User: The target is a ribosomal protein N-acetylase, an acetyltransferase from Pseudomonadota: MPSSVNLFPEPIHTQSFSLEGVAESDFESLYAVASDPLIWEQHPESNRWQRDVFSVFFANGLANDLGCFVIRERLTQEVVGSTRYYGYDETDRCVRIGFTFLARKHWGTSANREIKDGMLERAFKLCESVLFDIGPENRRSITAVEKLGGVYSHTESPTKAVYVLKSSQWAPVG

The starting nanobody, numbered sequentially, is: QVQLQESGGGLVQPGGSLRLSCAASGTLTSKNFLGWYRQAPGKERELVASIFGGGFAIYAESVEGRFTISRDNVKNTLYLQMNSLKPEDTAMYYCRDIISDSWGQGTQVTVSS

Reply: Every structure and binding effect here is a model's prediction, plausible but unmeasured.

User: What does K31L do in the binder's CDR1?

Reply: It is a predicted loss. K31 lies against target A63 and forms a salt bridge with D65, whereas leucine only grazes L62 and A63. Losing the charge pair probably contributes, and binder F56 also loses contact with target F27.

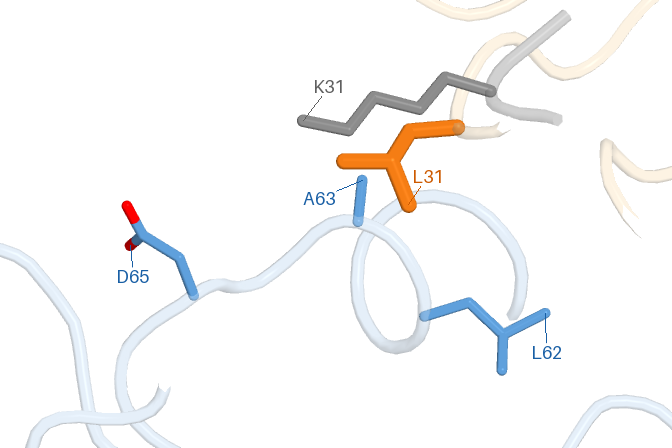
K31L near target L62, A63 and D65, with the old side chain gray, the new orange and target residues blue. Here and below, any dashes link polar atoms that lie close in one sampled model; only those that persist from model to model count as bonds in the text.

User: And F52W, in CDR2?

Reply: This is expected to reduce affinity sharply. F52 nestles among target E24, F27, F58, A59 and L62. With tryptophan, the model cannot place the binder reliably, perhaps because the larger ring does not fit this mostly hydrophobic patch.

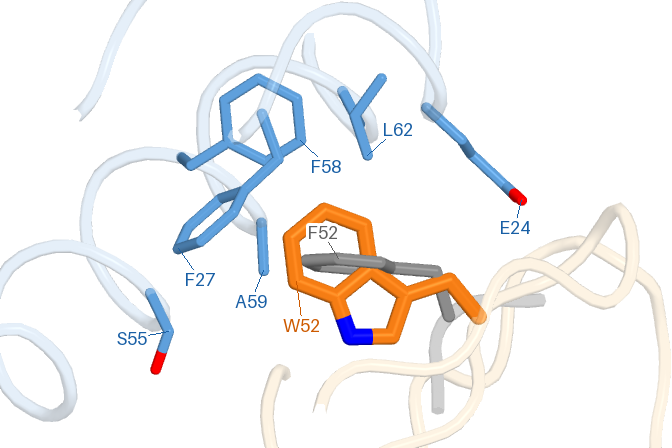
F52W among target E24, F27, S55, F58, A59 and L62.

User: What about K31D with Y59R?

Reply: The pair is expected to hurt, and the binding arrangement becomes uncertain. Aspartate would put a negative charge near target D65, while arginine replaces a CDR2 tyrosine that brushes target R51. Either could cause repulsion.

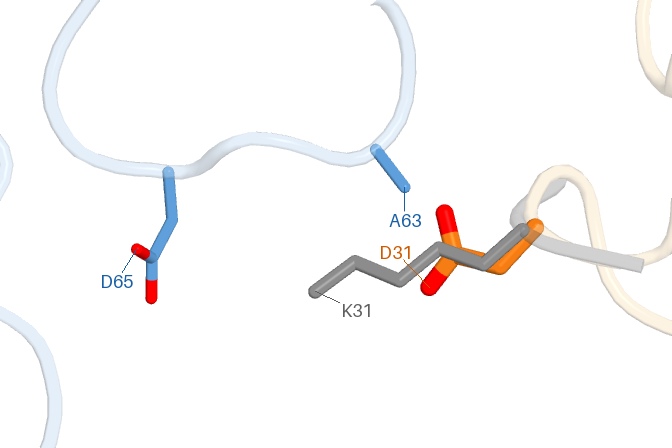
K31D beside target A63 and D65.

User: How does F52S fare?

Reply: It is a large predicted loss, with no dependable docking. Small, polar serine presumably cannot replace the ring's contacts with target F27, F58 and L62.

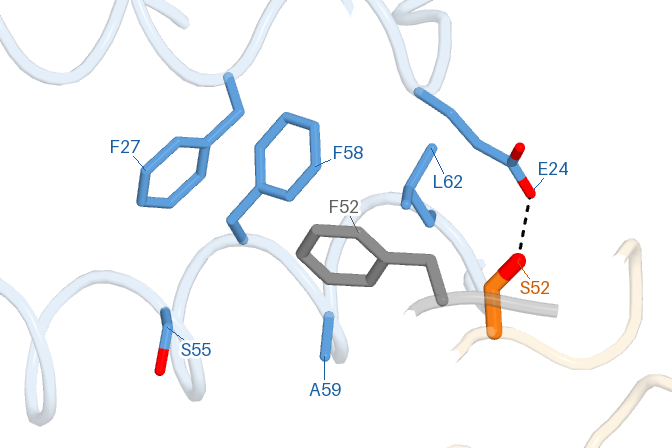
F52S among target E24, F27, S55, F58, A59 and L62.

User: What happens with F33P in CDR1?

Reply: This candidate is expected to be a much weaker binder. F33 rests against the target helix at S55 and A59. Proline removes that ring and constrains the backbone, either of which might explain why no convincing complex emerges.

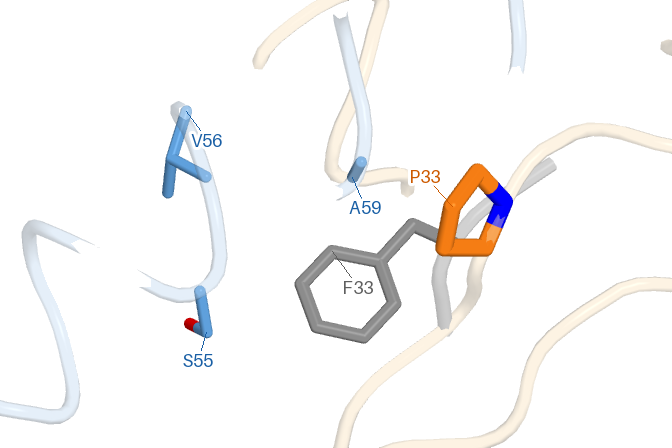
F33P facing target S55, V56 and A59.

User: And I98L, in CDR3?

Reply: It is a predicted gain and becomes the reference. Isoleucine only skims target V56, while leucine, branching farther from the backbone, settles against it. Binder F33 now reaches V56 too. Better hydrophobic packing there seems to outweigh a lost contact between binder F56 and target F27.

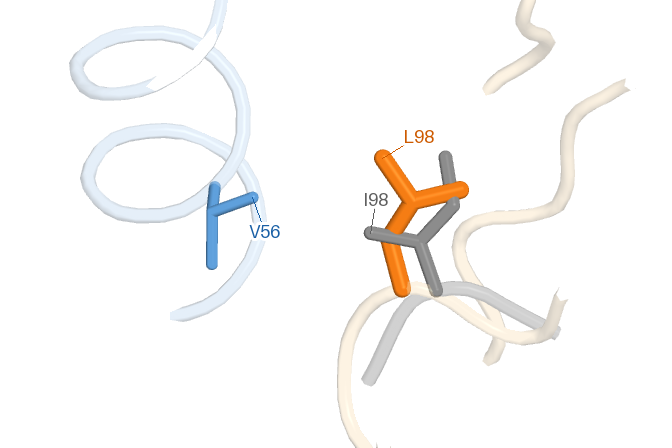
I98L next to target V56.

User: What if F52M and F56W are added?

Reply: Together they are expected to hurt badly, leaving the binder's position unresolved. Methionine removes the central ring at 52. Tryptophan enlarges F56, which touches target E24 and S25 and hydrogen-bonds to E24 through its backbone. Earlier results make position 52 a suspect, but the effects cannot be separated.

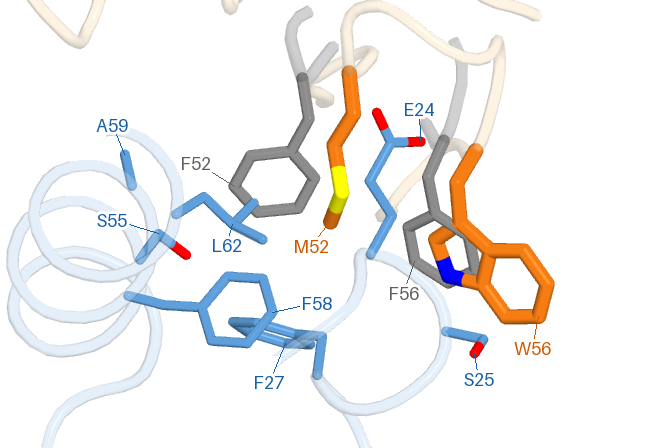
F52M and F56W with target E24, S25, F27, S55, F58, A59 and L62.

User: How about F33Y with L98K?

Reply: Predicted affinity is essentially unchanged, so the reference stays. Tyrosine keeps the ring contacts and adds a hydrogen bond to target S55. Lysine still touches target V56 and forms a salt bridge with D52, which also gains a hydrogen bond from binder Y37. However, binder L47 loses target D52, and binder I99 loses target A59. These changes may cancel out.

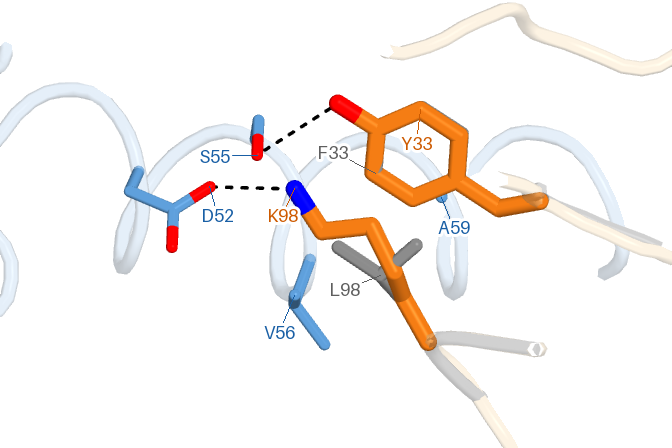
F33Y and L98K with target D52, S55, V56 and A59.

User: What do K31R and I58S do?

Reply: They bring a large predicted loss, with no trustworthy model of the complex. Arginine keeps the positive charge near target D65, but serine removes the hydrophobic CDR2 side chain that meets target F27. That seems the likelier cause, though neither substitution appears alone.

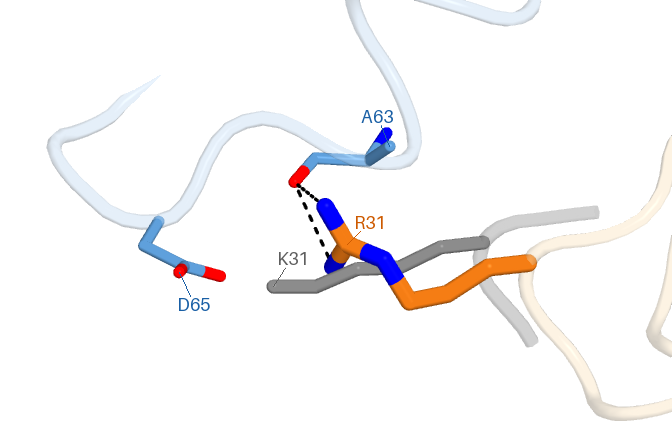
K31R beside target A63 and D65.

User: And F33Y with A57G?

Reply: This pair is expected to enhance affinity, and both enter the reference. Y33 hydrogen-bonds to target S55 while still covering S55, V56 and A59, although binder I99 loses target A59. Position 57 in CDR2 makes no consistent contact as either residue. The hydroxyl plausibly helps, but glycine could also matter by letting the loop adjust.

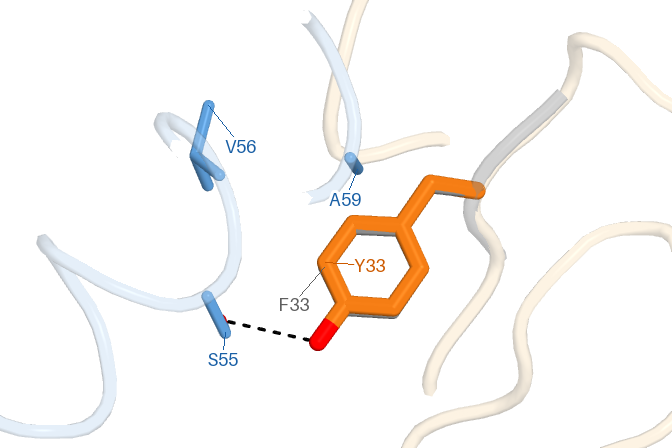
F33Y facing target S55, V56 and A59.

User: What about G53A and I58L, both in CDR2?

Reply: They are expected to help, and both are carried forward. A53 keeps the backbone hydrogen bond to target E24, and L58 keeps the contact with target F27. Binder I99 now reaches target A59 and N60, while binder K31 gives up target A63 and its salt bridge to D65. The binder may sit slightly differently, though neither substitution can take sole credit.

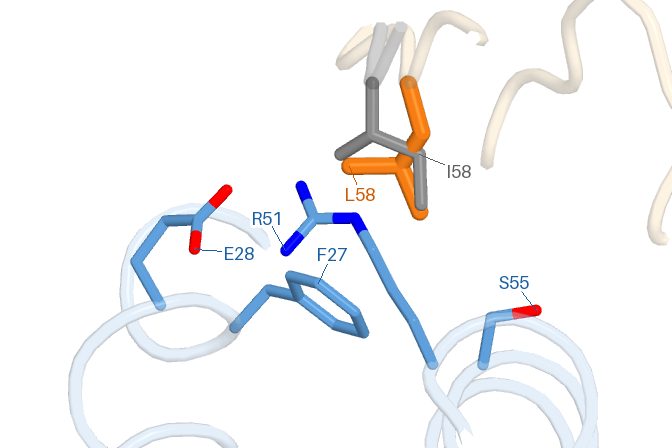
I58L near target F27, E28, R51 and S55.

User: What follows from L58V?

Reply: A steep predicted loss. Valine still touches target F27, but binder I99 loses target A59. The shorter side chain may fill the space less well, although the contacts hardly explain so large a drop.

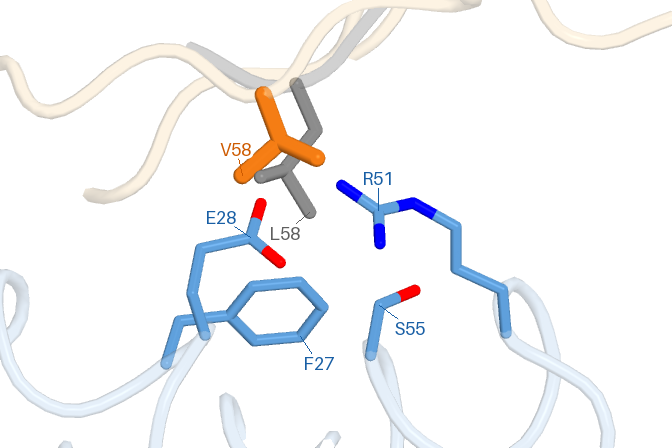
L58V near target F27, E28, R51 and S55.

User: And L98F?

Reply: It is expected to reduce affinity greatly. Phenylalanine still meets target V56, and binder K31 regains target A63, but binder I99 loses target A59. The bulky ring may shift the binder, though the contacts alone do not establish why it does so poorly.

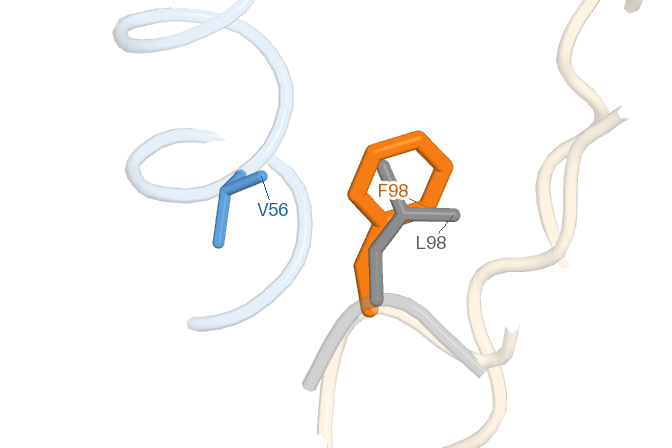
L98F next to target V56.

User: How do G55N and L98E fare together?

Reply: The candidate is expected to be a far weaker binder. In CDR2, N55 loses glycine's backbone hydrogen bond to target E24. E98 makes only faint contact with target V56, and binder I99 loses target A59 and N60. Glutamate might also be repelled by target D52, the partner of lysine at this position. Either substitution could be responsible.

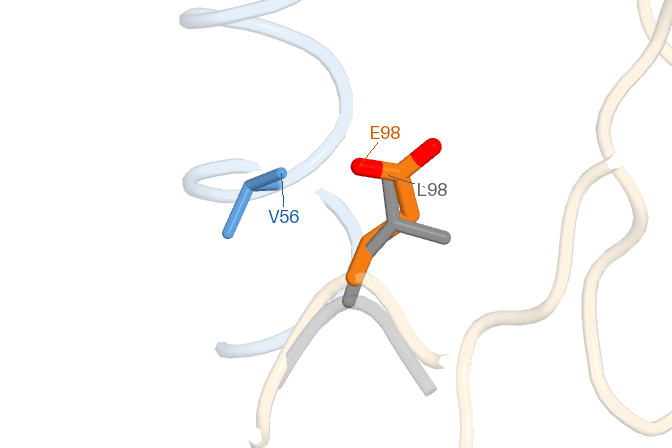
L98E next to target V56.

User: What if Y33F and L58I restore those starting residues?

Reply: That is a predicted loss. F33 keeps its ring contacts but cannot hydrogen-bond to target S55. I58 still meets target F27, while binder I99 loses target A59 and N60. This supports keeping Y33 and L58 together, without showing which matters more.

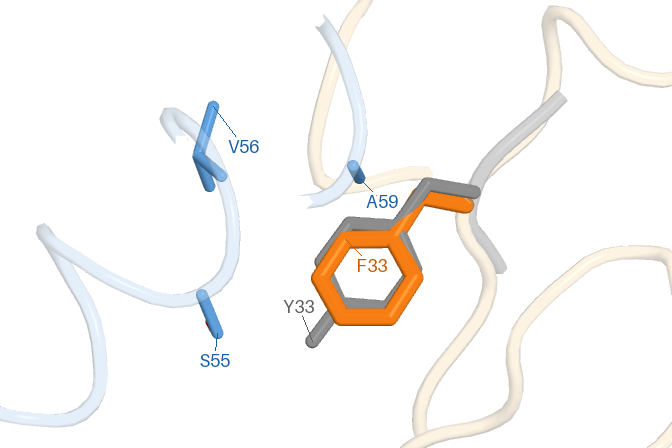
Y33F facing target S55, V56 and A59.

User: And Y33G with F56N?

Reply: These are expected to hurt severely, and the model finds no reliable placement. Glycine removes the ring and hydroxyl facing target S55, V56 and A59, while asparagine replaces the ring beside target E24 and S25. Losing two aromatic surfaces probably leaves too little packing.

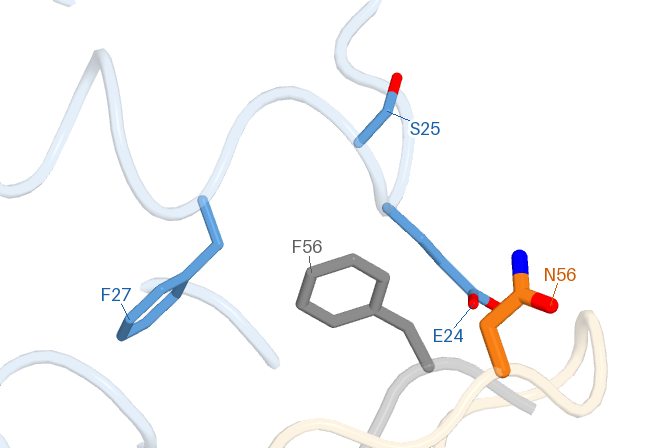
F56N near target E24, S25 and F27.

User: What does A53Y do?

Reply: Predicted affinity stays about the same, and the reference keeps alanine. Tyrosine loses the backbone hydrogen bond to target E24 and only brushes that residue. The contacts do not explain why this is tolerated.

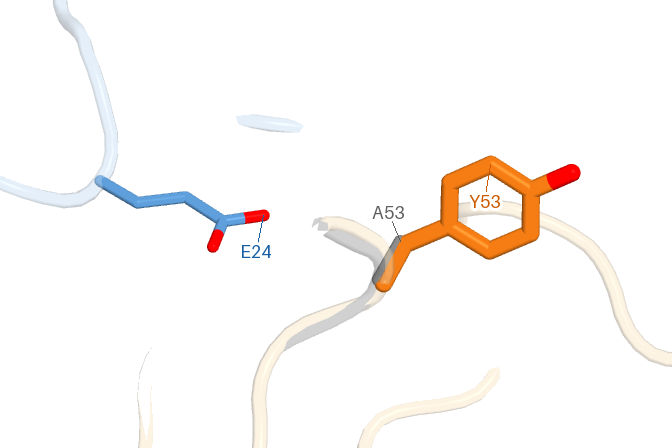
A53Y beside target E24.

User: Which design is best overall, and what does this target want?

Reply: The best carries F33Y, G53A, A57G, I58L and I98L. It is expected to be a much stronger binder than the start, with a confidently modelled interface.

Its sequence is: QVQLQESGGGLVQPGGSLRLSCAASGTLTSKNYLGWYRQAPGKERELVASIFAGGFGLYAESVEGRFTISRDNVKNTLYLQMNSLKPEDTAMYYCRDLISDSWGQGTQVTVSS

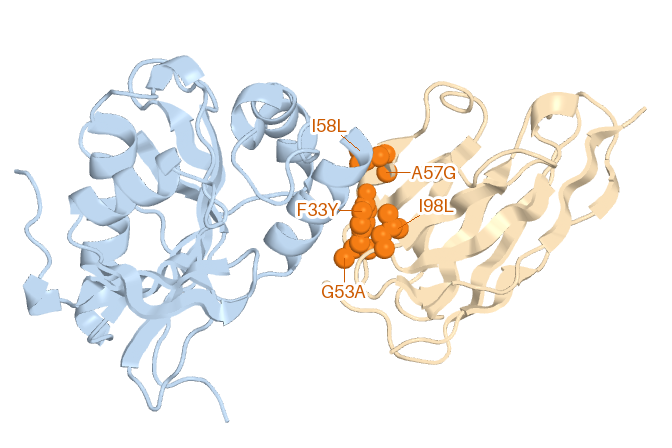
The final complex, with the target pale blue, the binder pale orange and side chains that differ from the start as orange spheres.

The predictions favor closely fitted hydrophobic side chains against the target's helices. Binder position 52 wants phenylalanine among target E24, F27, F58, A59 and L62. Position 33 wants an aromatic ring over target S55, V56 and A59, probably tyrosine for its hydrogen bond. Leucine suits both position 58, against target F27, and position 98, against target V56.

Around these, the favored design holds target E24 with the backbone of binder residues 53 to 56, keeping G55 and F56, though position 53 tolerates tyrosine. Binder L47 meets target D52, and binder I99 meets target A59 and N60. K31 is worth retaining, although the best design lacks its salt bridge.

The predictions argue against tryptophan or serine at binder position 52, proline at 33, valine at 58 and phenylalanine at 98. Acidic residues at 31 or 98 are also suspect, though they appear only in paired substitutions.